# Mutations in a nanobody against a DUF1330 protein

The target was a DUF1330 domain-containing protein from Pseudomonadota. The site combined strand, loop and helix surfaces rich in charged and polar side chains.

Target sequence: MADKPAYILVDVDIHNPEIYEDYKQKVVPIVTAFRGEYIARGGTLDVIQDELWHPTRLVLLKFPSVAQAKAFVNSPEYAPVKQMRLDNSSGTLVIIEGC

Starting nanobody (VHH): EVQLVESGGGLVQPGGSLRLSCAASGFTFSVTTMYWVRQAPGKGLEWVATIYPDGDRIYYVDSVKGRFTISRDNAKKSLYLQMNSLRAEDTAVYYCARIKYPDGSSSSSSGFSIYRGQGTLVTVSS

Structure prediction before any mutation:
């Protein structure tokens, strides 16, 4: 039985843009190593309804499974790079089990 | 053409105050996140503050929290930085900036672009 895919949805307010740009470059090879794929990365938003939250910059990643998405998020490789994001942005990261 | 013009810099004693202004044109200011950055003599560029279009989501570098206040007036396409309790280490050229990130999913060297003005010099000295 094949695993359901998983998605990571991130909405971020960037604080220090220069450090965040460095984060963006450093995180890509780590995502790839965990078999992640960028589906959208800061693309133009057409916000139709925003009663629950007001997105500003969205990132959508696809992973082969929830387990693989969690492995990425909790990996020793990602930890120092994750800290760059946490220190230089505010936002939400959620793992979503796909269909 | 994007233009950002900073003003309000000058010479001030430690503990003093200055208010910086930035006049923006050439883009839709009211939907654009704006930044103040600074460059001390012989140093690299340092982020100071960020303000989102709603005027309420505001972030500061730790060294200026409680002393500096960023604000904006979307109708006047203007960005401001109120600087209180100034210290010698605040001496720098201050720039207002907008940052543009390229769209897409690529891991290429496509970075972001900083659009900033000529800057305004703030000198904090006895």
């Amino acid at each position: 039985m094949a695993d359901k895919p998983a998605y990571i949805l991130v909405d971020v307010d960037i604080h220090n843009p220069e450090i965040y740009e460095d984060y963006k470059q450093k995180v890509v090879p780590i995502v790839t190593a965990f078999r992640g794929e960028y589906i959208a990365r800061g693309g133009t938003l057409d916000v139709i309804q925003d009663e629950l939250w007001h997105p500003t910059r969205l990132v959508l990643l696809k992973f082969p499974s929830v387990a693989q998405a969690k492995a990425f998020v909790n990996s020793p490789e990602y930890a120092p790079v994750k800290q760059m994001r946490l220190d230089n942005s505010s936002g939400t990261l959620v793992i979503i089990e796909g269909c | 053409e994007v233009q950002l013009v900073e003003s309000g810099g000058g010479l001030v004693q430690p503990g003093g105050s200055l208010r910086l202004s930035c006049a923006a044109s050439g883009f839709t200011f009211s939907v654009t996140t704006m930044y103040w950055v600074r460059q001390a003599p012989g140093k690299g560029l340092e982020w100071v503050a960020t303000i989102y279009p709603d005027g309420d989501r505001i972030y500061y570098v730790d060294s200026v929290k409680g002393r500096f206040t960023i604000s904006r007036d979307n109708a006047k396409k203007s960005l401001y930085l109120q600087m209180n309790s100034l210290r010698a280490e605040d001496t720098a050229v201050y720039y207002c900036a907008r940052i543009k990130y390229p769209d897409g999913s690529s891991s290429s060297s496509s970075g972001f672009s900083i659009y900033r003005g000529q800057g305004t010099l703030v000198t904090v000295s006895s």

All structures, and every gain, loss or lack of change in binding, were computed rather than measured. Numbering runs sequentially along each chain, without an antibody scheme.

Initially, binder R57 and Y59 engaged target D13, while binder Y35, W47 and T50 covered target H15 to P17. Each variant was built from and compared with the working design, the best sequence up to that point.

## R57Y and F112L

Binder R57, in CDR2, formed a salt bridge with target D13, and F112, in CDR3, lay against target E18 and E21. Replacing them with tyrosine and leucine was predicted to weaken binding. The variant could not be placed reliably; losing the charge opposite D13 may have contributed.

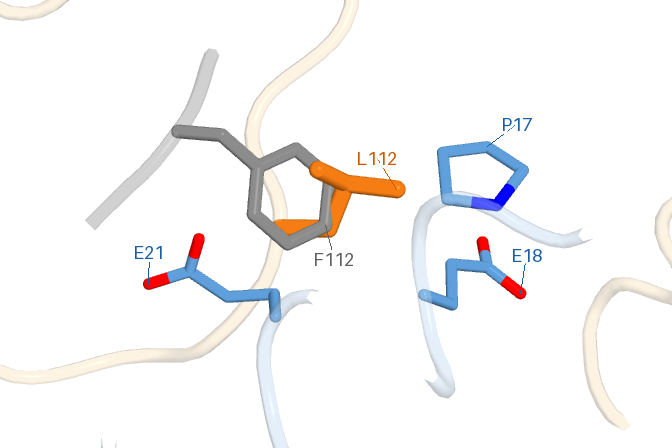
F112L overlaid on the earlier pose, with the old side chain gray, the new one orange and target P17, E18 and E21 blue. These views use one predicted model apiece and draw its polar contacts as dashes; the text counts only contacts that most of the models share.

## R57A and Y59M

This pair changed binder R57 and its CDR2 neighbor Y59, which hydrogen-bonded to target D13 and touched H15. Predicted affinity fell. No dependable binding geometry emerged, plausibly because neither alanine nor methionine can replace the polar contacts with D13.

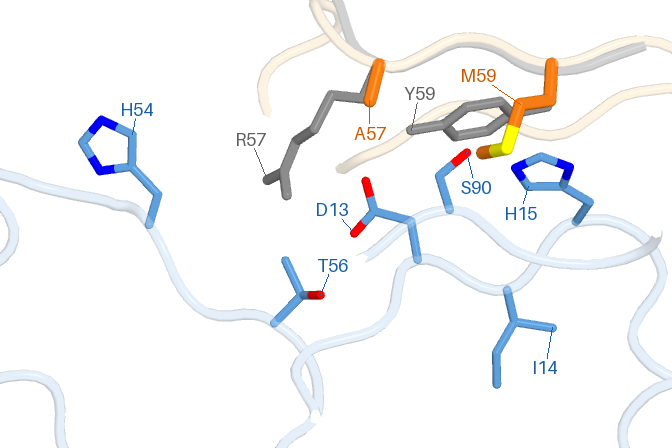
R57A and Y59M overlaid on the earlier pose, near target D13, H15 and T56.

## Y52W and G104D

Binder Y52, in CDR2, rested against target D13 and T56 and hydrogen-bonded to the I14 backbone; G104, in CDR3, grazed target R41. The variant came out behind in the prediction. Its placement was uncertain, so the effects of added bulk and added charge remained unclear.

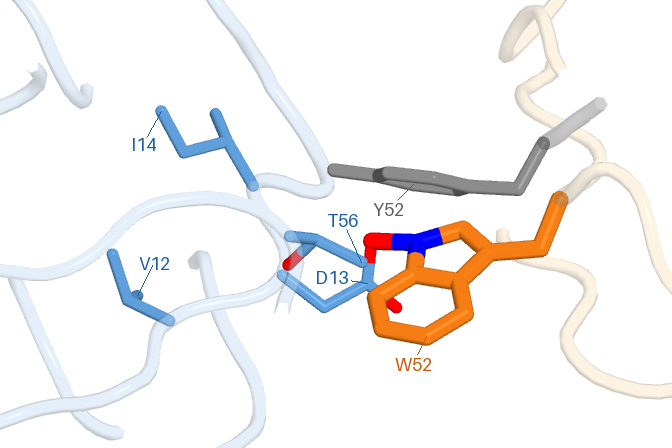
Y52W beside target V12, D13, I14 and T56.

## Y52W and F112N

The same tryptophan was paired with asparagine in place of binder F112, the ring against target E18 and E21. The calculation disfavored the combination and left its orientation unresolved. Tryptophan may have been too large, although it was never tested alone.

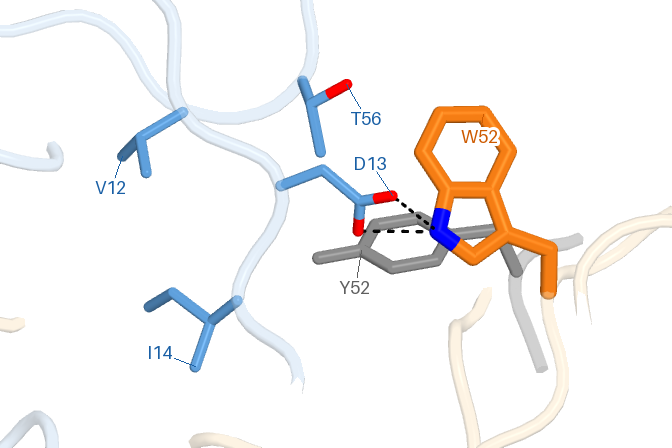
Y52W in this variant, with target V12 to I14 and T56.

## T50M and R57S

Binder T50, in CDR2, hydrogen-bonded to the target H15 backbone, while binder R57 paired with target D13. With methionine and serine there, predicted binding was weaker. No trustworthy complex was obtained, perhaps because two polar anchors were removed together.

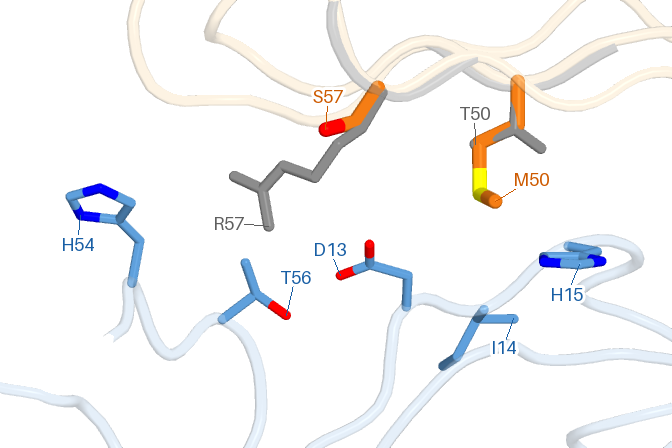
T50M and R57S superimposed on the earlier pose, near target D13, I14 and H15.

## Y52R

Arginine alone replaced binder Y52, which contacted target D13, I14 and T56. Predicted affinity dropped, and the binding mode was uncertain. A nearby aspartate was apparently not enough to make a long, positive side chain suitable.

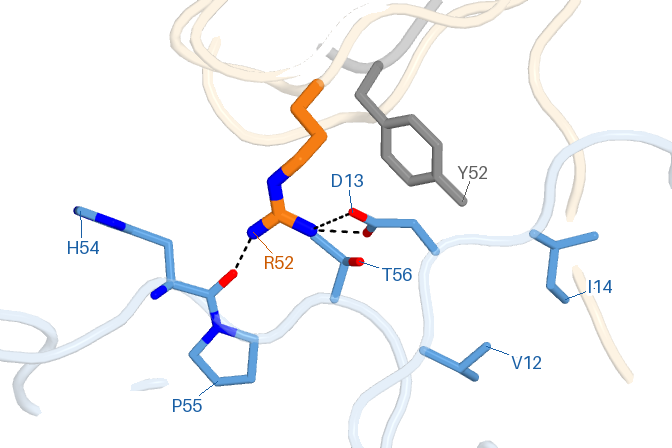
Y52R with target D13, I14, H54 and T56.

## Y52L

Leucine at the same binder position removed the ring and the hydroxyl available to the target I14 backbone. This mutation was predicted to strengthen binding and entered the working design.

L52 still touched target D13, and binder P53 now met target T56, although binder F112 lost contact with target E18. The smaller side chain probably let CDR2 settle more comfortably, outweighing the lost hydrogen bond.

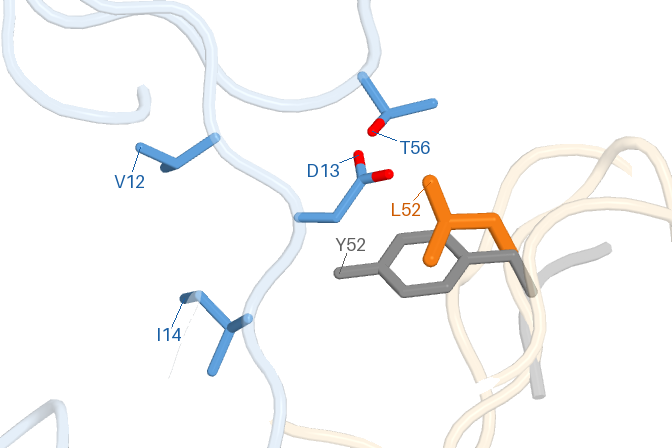
Y52L with target V12, D13, I14 and T56.

## T50M and Y101W

Methionine replaced binder T50, the partner of the target H15 backbone, and tryptophan replaced CDR3 residue Y101, which now lay against target K24. Predicted affinity fell sharply, with no reliable placement. Both variants containing T50M had fared poorly, suggesting a need for a small polar residue without isolating it.

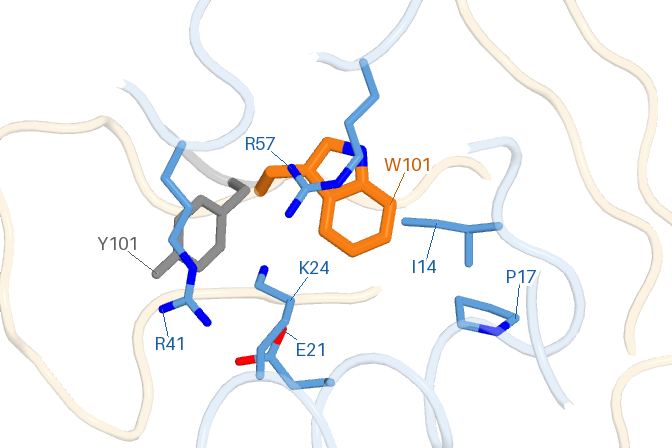
Y101W overlaid on the earlier pose, near target E21, K24 and R41.

## L52P and Y101V

Binder L52, touching target D13, became proline, and binder Y101, touching target K24, became valine. The variant was strongly disfavored by the calculation and had no well-defined arrangement. Proline may have distorted the CDR2 backbone despite its small size, or valine may have been too short.

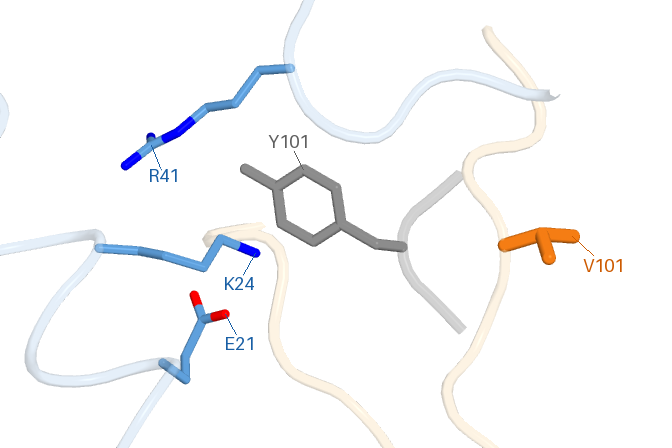
Y101V superimposed on the earlier pose, with target E21, K24 and R41.

## V31K and I99E

Binder V31, in CDR1, had no persistent target contact, whereas I99, in CDR3, leaned on target P17. With lysine and glutamate in their places, predicted affinity rose, and both were carried forward.

The nanobody shifted, and E99 formed salt bridges with target K24 and R57, despite lying near the like charge of target E21. K31 only brushed target L45. Binder Y35 gained contact with target I14, binder T50 hydrogen-bonded to that residue's backbone, and the binder Y101 backbone bonded to target K24. Binder F112 left target E21. Charge pairing by E99 seemed the likeliest explanation, but neither mutation was tested separately.

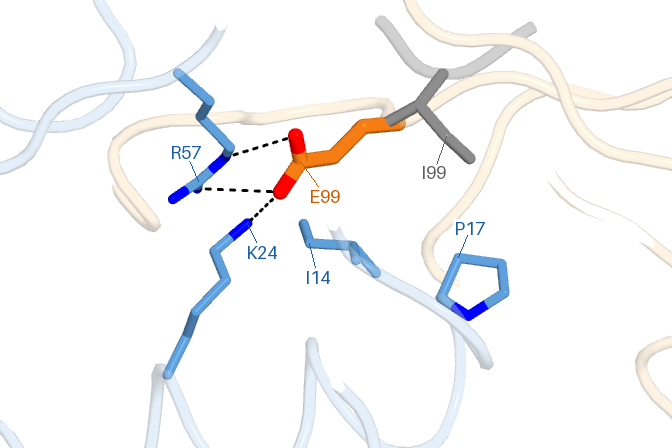
I99E among target I14, P17, K24 and R57.

## K31R and P102D

Binder K31 lightly touched target L45, while P102, in CDR3, sat against target G42 and hydrogen-bonded through its backbone to target R57. Arginine and aspartate made predicted binding much weaker.

New salt bridges nevertheless joined R31 to target D46 and D102 to target K24 and R41. The pose moved, bringing binder Y101 onto target G42 and binder F112 onto target P17, but binder Y35 and T50 lost target I14, and binder L52 lost target T56. Those losses, or the loss of proline's rigidity, may have outweighed the added charge pairs.

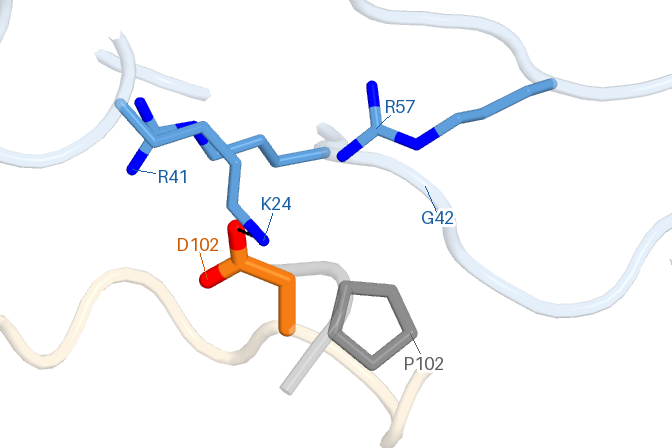
P102D with target K24, R41, G42 and R57.

## D54N and F112P

Neither binder D54, in CDR2, nor F112 consistently touched the target in the working design. Changing them to asparagine and proline left predicted binding essentially unchanged, and neither was kept. N54 hydrogen-bonded to target H54, while binder P102 lost target G42, possibly an even trade.

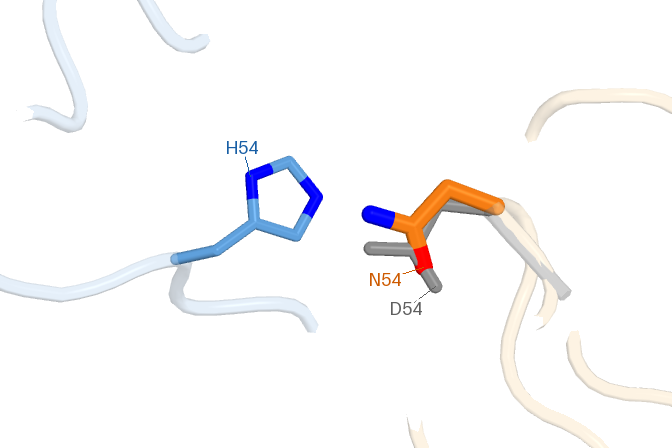
D54N beside target H54.

## Y35F and E99D

Binder Y35, in CDR1, covered target I14 and P17, and binder E99 bridged target K24 and R57. These conservative replacements came out behind in the prediction.

F35 retained both contacts, but D99 had no lasting partner. The nanobody shifted, losing the backbone hydrogen bonds from its Y101 and P102 and the contact with target G42. Aspartate was probably too short to reach the basic pair, though a role for the tyrosine hydroxyl could not be excluded.

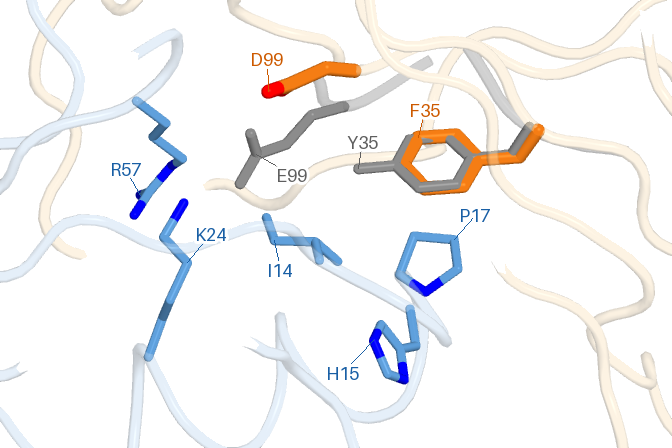
Y35F and E99D with target I14, P17, K24 and R57.

## Y35L and R57W

Leucine replaced binder Y35 over target I14 and P17. Tryptophan replaced binder R57, which paired with target D13 and hydrogen-bonded to the target H54 backbone. Predicted affinity fell steeply, and no credible complex emerged. Every variant lacking binder R57 had lost ground, consistent with an important salt bridge, although each carried another mutation.

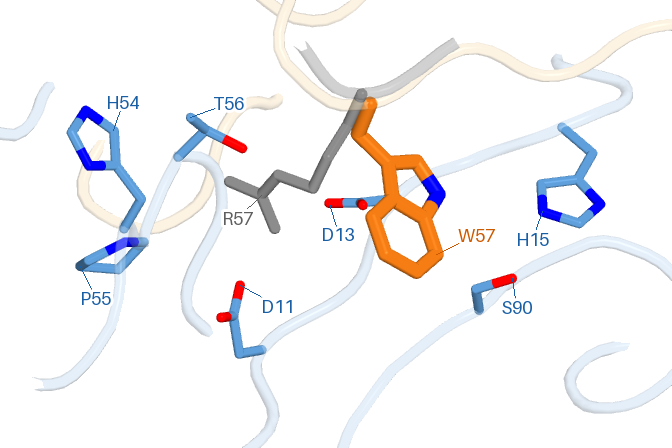
R57W overlaid on the earlier pose, near target D11, D13, H54 and T56.

## Y35M and S106R

Binder Y35, against target I14 and P17, became methionine, and CDR3 residue S106, which skimmed target E21, became arginine. The pair was predicted to weaken binding greatly. Its geometry was too uncertain to explain why, but this result and the Y35L variant suggested that the aromatic ring mattered.

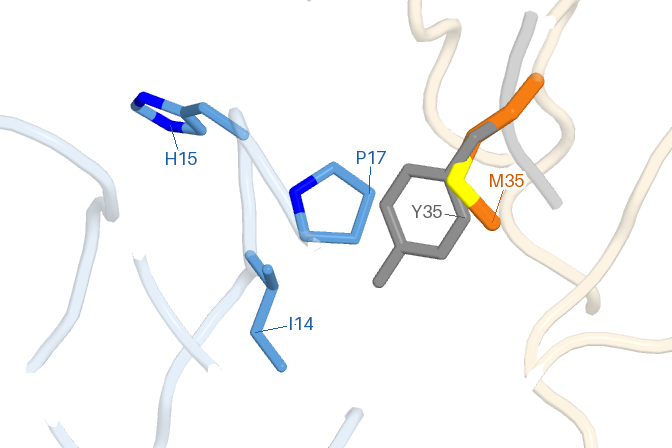
Y35M with target I14, H15 and P17.

## L52T and D54S

Binder L52 by now touched both target D13 and T56, whereas binder D54 had no regular partner. Threonine and serine were favored by the calculation and joined the working design.

T52 kept only the T56 contact, S54 made no stable contact, and binder R57 gained a hydrogen bond to target T56. A compact residue at 52 may have given the arginine room, or removing the negative charge at 54 may have helped.

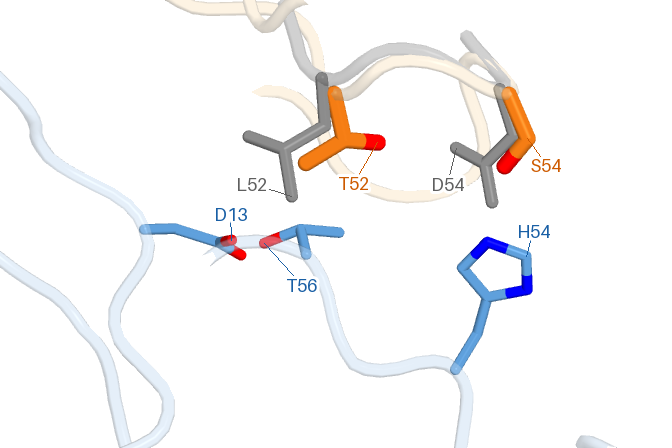
L52T and D54S with target D13, H54 and T56.

## V31K, Y52T, D54S and I99E together

The best design overall carried these four mutations. Its predicted binding was far stronger than that of the start, with moderate confidence in the modelled interface.

Final sequence: EVQLVESGGGLVQPGGSLRLSCAASGFTFSKTTMYWVRQAPGKGLEWVATITPSGDRIYYVDSVKGRFTISRDNAKKSLYLQMNSLRAEDTAVYYCAREKYPDGSSSSSSGFSIYRGQGTLVTVSS

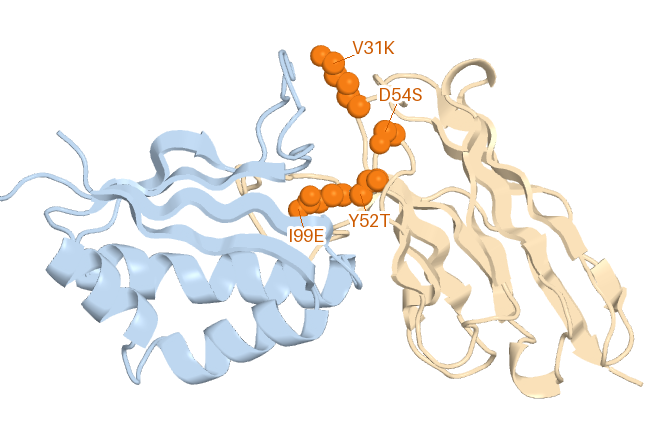
The final complex, with the target pale blue, the binder pale orange and side chains that differ from the start as orange spheres.

The predictions favored a binder that held target D13 with arginine at 57 and tyrosine at 59, and covered target I14 to P17 with aromatic Y35 and W47 and the small hydrogen-bonding T50. Support came from contacts and paired mutations, and W47 was never varied. Binder position 52 did best with leucine or threonine. Glutamate at 99 reached target K24 and R57, alongside backbone hydrogen bonds from binder Y101 and P102, and lysine at 31 ultimately paired with target D46.

The predictions disfavored variants with tryptophan, arginine or proline at binder position 52, methionine at 50, a nonaromatic residue at 35, a shorter acid at 99, or replacements for binder R57 or Y101. Extra salt bridges brought no predicted benefit when the contacts around target I14 and T56 loosened in exchange.